Engineer: Let's start with the two sequences and the site.

Analyst: The target is a transglycosylase SLT domain-containing protein from Patescibacteria: MVARTAPQLTPPAELSVSPEEVPQPVPARQRTPVDTEAIVRAYFADIPVMIDIAYCESRFTHYLPSGSALRGHIVPTDIGVMQINEYYHGDAARRLGLDLHTLEDNLAYARYLYTRQGTQPWYPSEHCWRRTLAAGS
The starting binder, a nanobody, is: QVQLVQSGGGLVQAGGSLRLSCAASVRHIGRFVTGWYRQAPGKQRELVADILPDGSTNYADSGKGRFTISRDNAKNTVYLQMNRLKPEDTAVYYCHAYDLYDPDLDAWGQGTQVTVSS

In silico complex, binder last:
């Protein structure tokens, strides 16, 4: 299944439970762990460099334990797994009906940017993902 | 599987007009981001215009004010109206449509030559 039809927020296996591990009520913000790496790899299977970019920008992190989207350490307006700057991109994301703070929409907006500009929006991290490209050239 | 079939294009004198068409095989072209790109000899392919699912449009500076992108959802067709054409508009024009959520729904048209004679 490579489709991005839905986030894999719910079916990811909960931790395996041995007889000594009783399922606990999860906090409202942590019902089922999100496997961001698996979602990114499925969504960008057709554009492998974007998988490398996601690793380099966020180490495949979108949601913090609080449930809020990751913000850039140096540039706090950089949002989520693809570190998309919401000051520069918020209006365009809104016109596309995308919320940069959700994982699925962060990826969708990154695809939009890639289609228009290639990898240029992520140039500051080029030294990281250029060396880690999944496809040889 | 998405297929895009282009029509229009050809040879036109400077100052003239052409309308490019891009008919899609998918239902509901309006859910797609659809755009026109062009590639002149020796240059990289560049965005000319796109139209978003909500109907909003964006234009590259090279054609702004002269080119208009539009979409007819009933016909699953996207158009590029090009007015006041210049020799520098000479290029192969491609339409592109893709779904933001399903990466398998992504296609390019076959390309059509536009040649503007001076």
């Amino acid at each position: 299944m490579v489709a991005r039809t839905a986030p894999q927020l719910t079916p990811p296996a909960e931790l395996s439970v041995s007889p000594e591990e009783v399922p606990q009520p999860v906090p409202a913000r942590q019902r089922t762990p999100v496997d961001t790496e698996a979602i990114v790899r499925a969504y960008f299977a057709d554009i492998p460099v974007m998988i490398d970019i996601a690793y380099c920008e966020s180490r495949f992190t979108h949601y913090l334990p609080s449930g809020s989207a990751l913000r850039g350490h140096i540039v706090p307006t950089d949002i989520g797994v693809m570190q998309i700057n919401e000051y520069y991109h918020g209006d365009a994301a809104r016109r596309l009906g995308l919320d940069l703070h959700t994982l699925e929409d962060n990826l969708a907006y990154a695809r939009y940017l890639y289609t228009r500009q290639g990898t240029q929006p992520w140039y500051p991290s080029e030294h990281c993902w250029r060396r880690t490209l999944a496809a040889g050239s | 599987q998405v297929q895009l079939v282009q029509s229009g294009g050809g040879l036109v004198q400077a100052g003239g007009s052409l309308r490019l068409s891009c008919a899609a095989s998918v239902r509901h072209i309006g859910r797609f981001v659809t755009g026109w790109y062009r590639q002149a000899p020796g240059k990289q392919r560049e965005l000319v215009a796109d139209i978003l699912p909500d109907g909003s449009t964006n234009y590259a500076d090279s054609g702004k004010g002269r080119f208009t992108i539009s979409r007819d959802n009933a016909k699953n067709t996207v158009y590029l109206q090009m007015n006041r054409l210049k020799p520098e508009d000479t290029a192969v024009y491609y339409c592109h449509a893709y779904d933001l959520y399903d990466p398998d729904l992504d296609a390019w048209g076959q390309g059509t030559q536009v040649t503007v004679s001076s």
Numbering simply runs sequentially along each chain. The site is mostly helical, with target residues Y43, R95, L96, D105, A108, R111, Y112, T115 and R116, plus D46, G97 and L98 in loops. It mixes greasy patches with charge. The binder reaches it largely through CDR3: Y98 lies on R111 and T115, L100 sits among L96, L98 and A108 while its backbone hydrogen-bonds to Y43, Y101 hydrogen-bonds to D105, and P103 rests on Y43. In CDR2, D50 forms a salt bridge with R116, and L52 covers L96 and Y112. In CDR1, V33 also meets Y112.

Engineer: How firm is all this?

Analyst: Structures and effects alike are computed: each effect comes from a structure prediction model's interface score, and no experiment has confirmed any of them.

Engineer: Take P103Y first, near the end of CDR3. Does this mutant gain or lose affinity compared with the reference, which is still the starting design?

Analyst: It loses affinity by a wide margin, as predicted, so the reference stays. P103 is a compact side chain against target Y43. With tyrosine there, the model settles on no reliable placement, so there are no new contacts to interpret. The ring's extra bulk may be hard to fit in this spot.

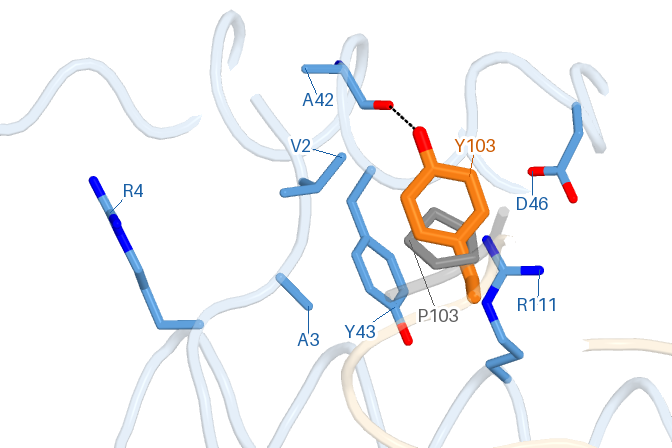
P103Y in close-up, with the old side chain in gray, the new one in orange and target residues V2, A3, R4, A42, Y43, D46 and R111 in blue. In every panel, a dashed line is a polar contact in that particular model; the text goes by what most predictions agree on, which may be fewer bonds.

Engineer: Next is T57R, at the far end of CDR2. Could it boost binding?

Analyst: No, predicted binding stays about level, and the reference is unchanged. Neither T57 nor R57 holds a lasting contact with the target. Binder Y101 loses its packing against A108, with little apparent effect. A positive charge probably adds little where it has no partner in reach.

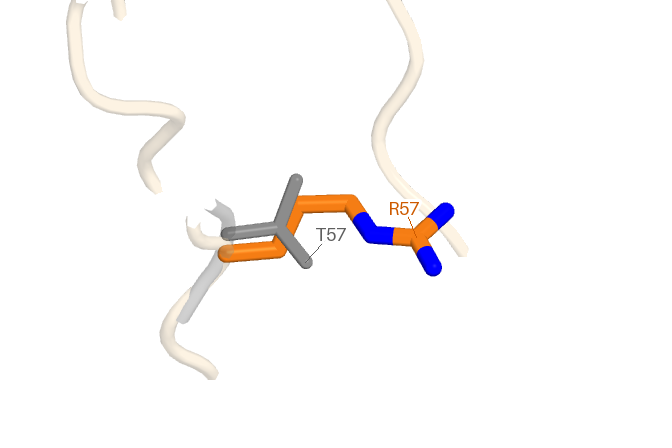
T57R in close-up, with no target residue near enough to be drawn.

Engineer: Y98V trims a large CDR3 aromatic to a small aliphatic. Does that sacrifice binding strength?

Analyst: No, predicted strength improves, and this mutant becomes the reference. Y98 covers R111 and T115, whereas V98 only grazes R111. Its neighbors make up for that: binder Y37 and H96 now pack against T115, and L100 reaches R111. Y101 gives up A108. A plausible reading is that the smaller side chain leaves room for those neighbors to settle closer.

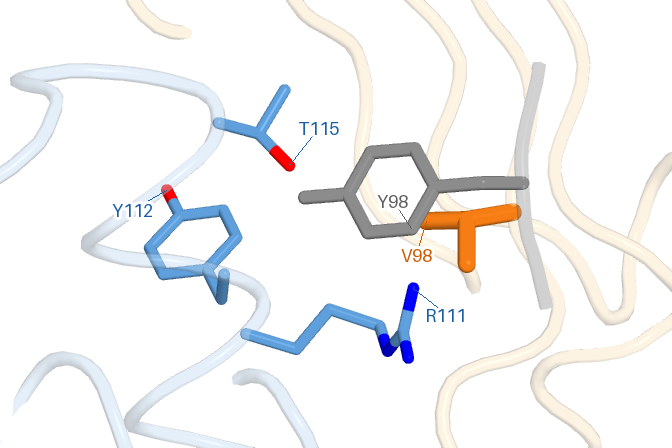
Y98V in close-up, with target residues R111, Y112 and T115.

Engineer: L100 is at the center of CDR3. Would you expect L100D to help the binder engage the target?

Analyst: No, it should hinder engagement severely, according to the model, so the Y98V design remains the reference. There, L100 nestles among L96, A108, R111 and Y112, and its backbone hydrogen-bonds to Y43. D100 abandons all of that. The binder is placed differently, with D100 against L64, P65 and S66 and hydrogen-bonding to S66. A negative charge likely suits the largely greasy pocket poorly.

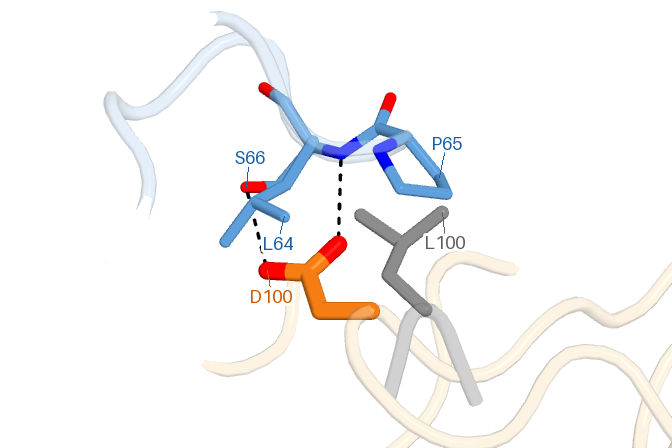
L100D in close-up, the old binder laid onto the new pose, with target residues L64, P65 and S66.

Engineer: What if the residue stays largely hydrophobic but gets bigger? Would L100Y strengthen the grip?

Analyst: No, the predicted grip is far weaker, and the reference holds. The same leucine contacts are at stake, but the model finds no trustworthy position for Y100. Size is one possible problem, since an aromatic ring has to fit where leucine did.

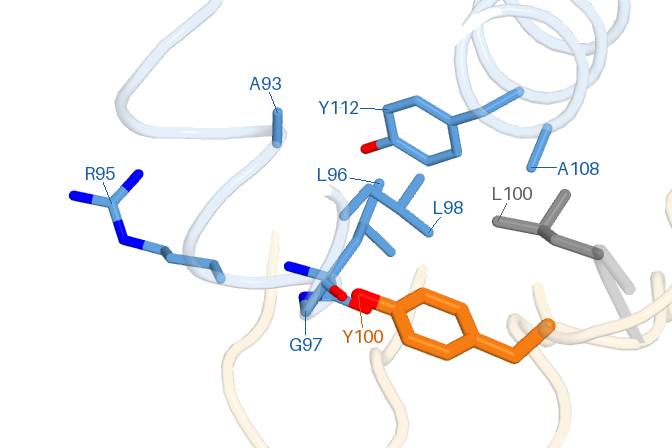
L100Y in close-up, the variant laid onto the earlier design's pose, with target residues A93, R95, L96, G97, L98, A108 and Y112.

Engineer: And a smaller one: does L100S bind better or worse than the reference?

Analyst: Far worse, by prediction, and the reference is kept. Again the model offers no dependable pose. Serine is small and polar, so it probably cannot replace the greasy surface that leucine offers L96, A108 and Y112.

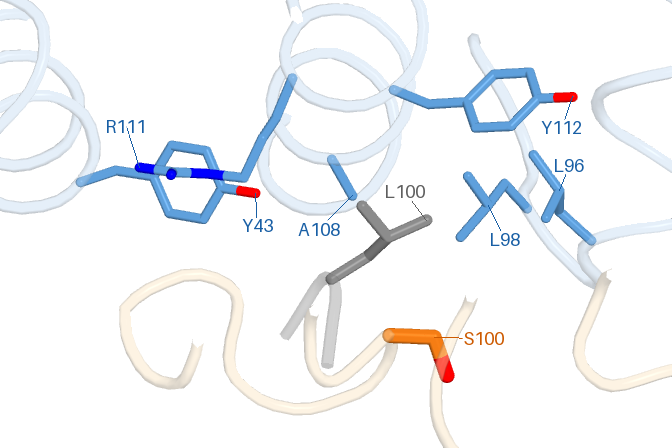
L100S in close-up, the variant laid onto the earlier design's pose, with target residues Y43, L96, L98, A108, R111 and Y112.

Engineer: Moving one along, Y101 packs on L98 and D105 and hydrogen-bonds to D105. Does Y101R gain or lose affinity?

Analyst: It gains affinity in the prediction and becomes the new reference. R101 forms a salt bridge with D105, and its side chain also hydrogen-bonds to the backbone of G97. P103 now packs on R111 as well. Pairing a positive charge with the target's acidic D105 is a likely source of the gain.

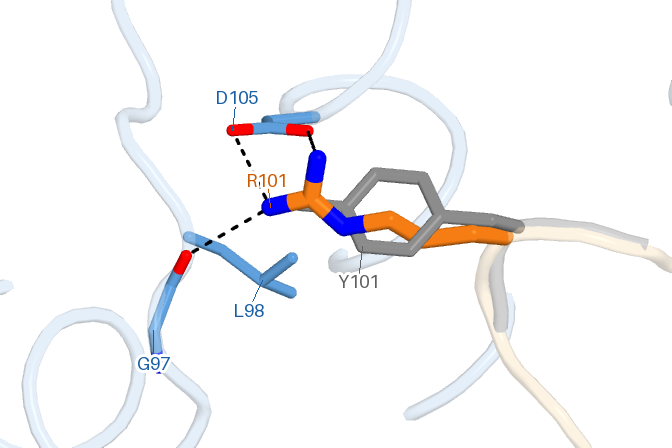
Y101R in close-up, with target residues G97, L98 and D105.

Engineer: Now a triple mutant, V98L/L100M/R101Y, which also returns position 101 to tyrosine. Could it boost binding?

Analyst: No, binding is predicted to drop sharply, so the reference stands. L98 packs on R111 and Y112, more contact than V98 makes. But M100 keeps only A108 and adds L98 of the target, losing the backbone hydrogen bond to Y43. Y101 has no stable contact, so the salt bridge to D105 is gone. The pose shifts, and P103 leaves R111. The lost charge pairing may contribute, but the three substitutions cannot be separated here.

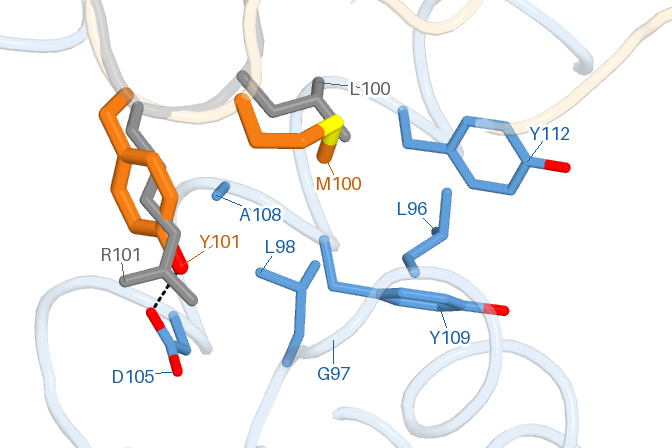
L100M and R101Y in close-up, with target residues L96, G97, L98, D105, A108, Y109 and Y112.

Engineer: Back to 103, where proline now touches both Y43 and R111. Does P103W sacrifice binding strength?

Analyst: Yes, a great deal of it, as modelled, and the reference does not change. W103 has no confident placement, so its contacts cannot be judged. Tryptophan is much larger than proline, which fits the idea that this spot has little room.

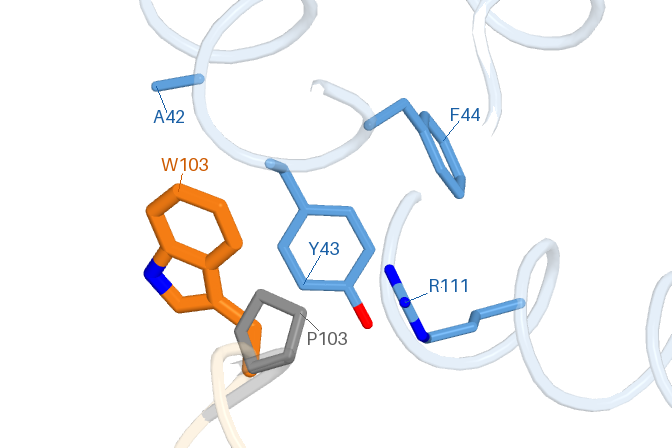
P103W in close-up, the variant laid onto the earlier design's pose, with target residues A42, Y43, F44 and R111.

Engineer: D99N removes a negative charge in CDR3 at nearly constant size. Would it help the binder engage the target?

Analyst: No, predicted engagement seems unaffected, and the reference carries on. Neither D99 nor N99 keeps a steady contact with the target, so the charge probably matters little here.

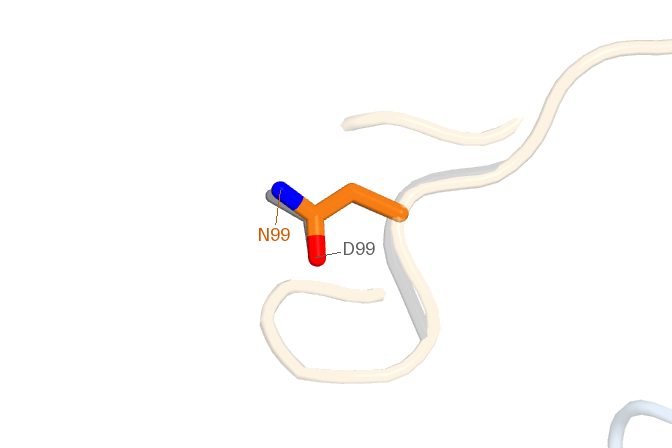
D99N in close-up, with no target residue near enough to be drawn.

Engineer: One more at the central leucine: would L100W strengthen the grip?

Analyst: No, the grip is predicted to weaken, though less drastically than with aspartate, tyrosine or serine. The reference stays. W100 keeps the backbone hydrogen bond to Y43 and still packs on A108, R111 and Y112. It adds T115 but drops L96. The pose shifts: P53 and D54 gain contacts with L96 and R95, while V33 loses Y112 and Y37 loses T115 and R116. The bulky ring system may push the binder out of its better position.

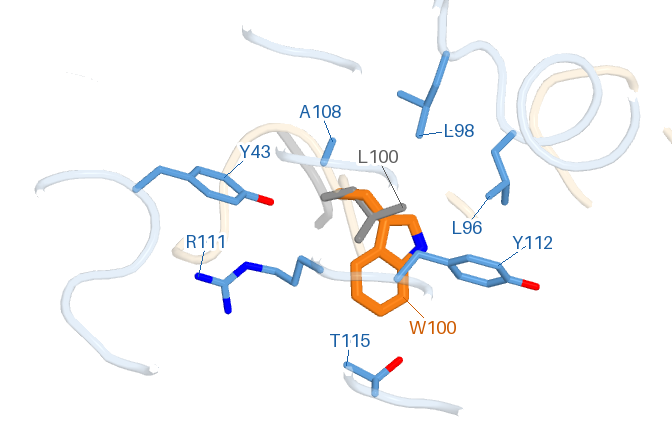
L100W in close-up, with target residues Y43, L96, L98, A108, R111, Y112 and T115.

Engineer: P103F is another aromatic at 103. Is it better or worse than the reference?

Analyst: Far worse, on the model's estimate, so the reference is retained. This time there is a pose to examine. F103 still packs on Y43 but trades R111 for E104. The binder shifts, costing D50 its hydrogen bond to Y112, L100 its backbone hydrogen bond to Y43, and Y37 its packing on R116. So the ring can touch Y43, yet its size probably disturbs the contacts around it.

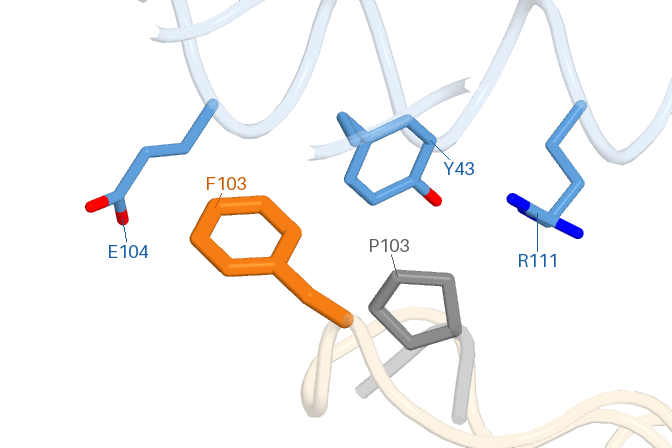
P103F in close-up, with target residues Y43, E104 and R111.

Engineer: Another triple: P53R in CDR2 with R101L and P103Q in CDR3. Does it gain or lose affinity?

Analyst: It loses affinity heavily, by prediction, and the reference remains. R53 gains a side-chain hydrogen bond to the backbone of L96, and Q103 gains one to the backbone of A42 while staying on Y43. Against that, Q103 gives up R111, and L101 makes only faint contacts in place of the salt bridge with D105 and the hydrogen bond to G97. Losing that charge pairing is a plausible cost, but no single substitution can be blamed.

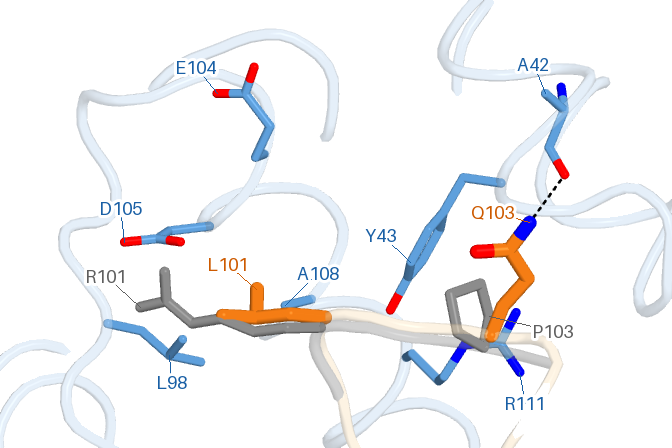
P103Q and R101L in close-up, with target residues A42, Y43, L98, E104, D105, A108 and R111.

Engineer: D106 sits near the target's D46, a like charge, but forms a salt bridge with R111. Could D106E, which keeps the charge and lengthens the side chain, boost binding?

Analyst: No, the model predicts weaker binding, and the reference is unchanged. E106 has the same salt bridge with R111 and the same unfavorable neighbor in D46. The listed contacts therefore do not explain the drop.

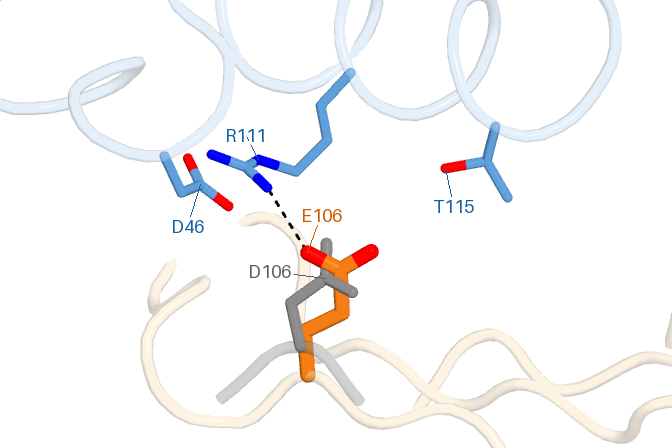
D106E in close-up, with target residues D46, R111 and T115.

Engineer: Next, D54N in CDR2 with D102V and D104T in CDR3, which removes three negative charges. Does that sacrifice strength?

Analyst: No, predicted strength improves, and this mutant becomes the reference. D54 only brushes R95, whereas the side chain of N54 hydrogen-bonds to that residue's backbone. Positions 102 and 104 have no steady target contact before or after. The new hydrogen bond may help, but the three substitutions are not tested apart, so the gain belongs to the set.

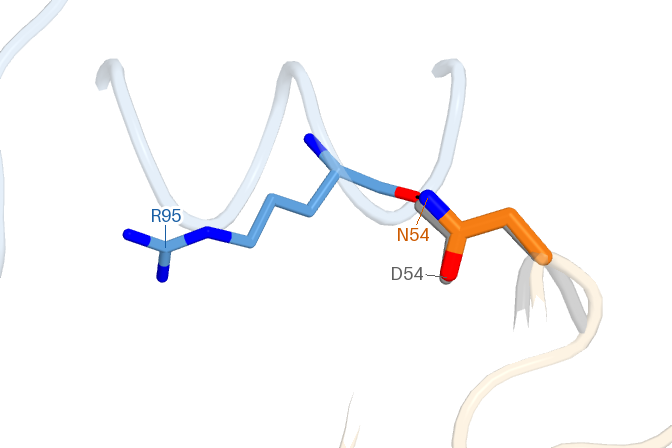
D54N in close-up, the old binder laid onto the new pose, with target residue R95.

Engineer: Which design stands at the end?

Analyst: That last mutant is the overall best, predicted to bind far better than the starting design. It carries Y98V, Y101R and D54N/D102V/D104T: QVQLVQSGGGLVQAGGSLRLSCAASVRHIGRFVTGWYRQAPGKQRELVADILPNGSTNYADSGKGRFTISRDNAKNTVYLQMNRLKPEDTAVYYCHAVDLRVPTLDAWGQGTQVTVSS

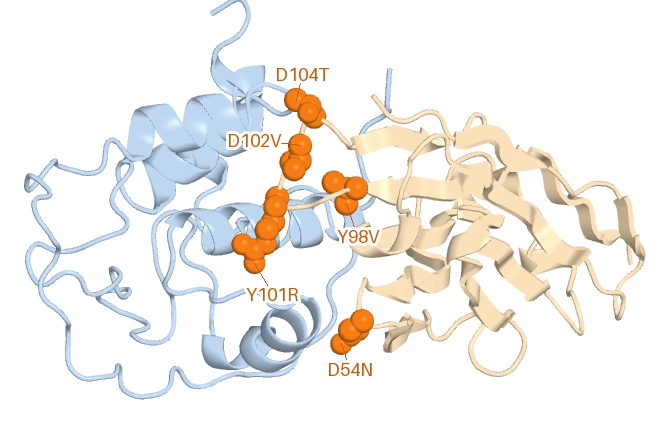
The whole final complex, with the target in pale blue, the binder in pale orange and the side chains that differ from the start as orange spheres.

Engineer: So what does this target want from a binder?

Analyst: The predictions favor a leucine at 100, filling the greasy space among L96, A108, R111 and Y112 while its backbone bonds to Y43. Aspartate, serine, tyrosine and tryptophan each do worse there, and methionine appears only in a losing triple. At 103 they favor compact proline against Y43 and R111. All three aromatics fare far worse, and glutamine is tried only in combination.

At 101, a positive side chain suits D105: arginine beats tyrosine, and both triples that remove it lose, though other changes accompany it. At 98, small valine beats tyrosine and lets neighbors reach T115. At 106, aspartate is preferred to glutamate for reasons the contacts leave open.

Around the edge, D50 pairs with R116, while V33 and L52 offer greasy contact to Y112. Those three are never varied, so their importance is inferred from contacts alone. Asparagine at 54 looks useful for reaching R95's backbone, with the doubt that it arrives alongside two other changes. Positions 57 and 99 seem tolerant but offer little to gain. Above all, the predictions advise against bulky rings at 103 and against negatively charged or small polar side chains at 100.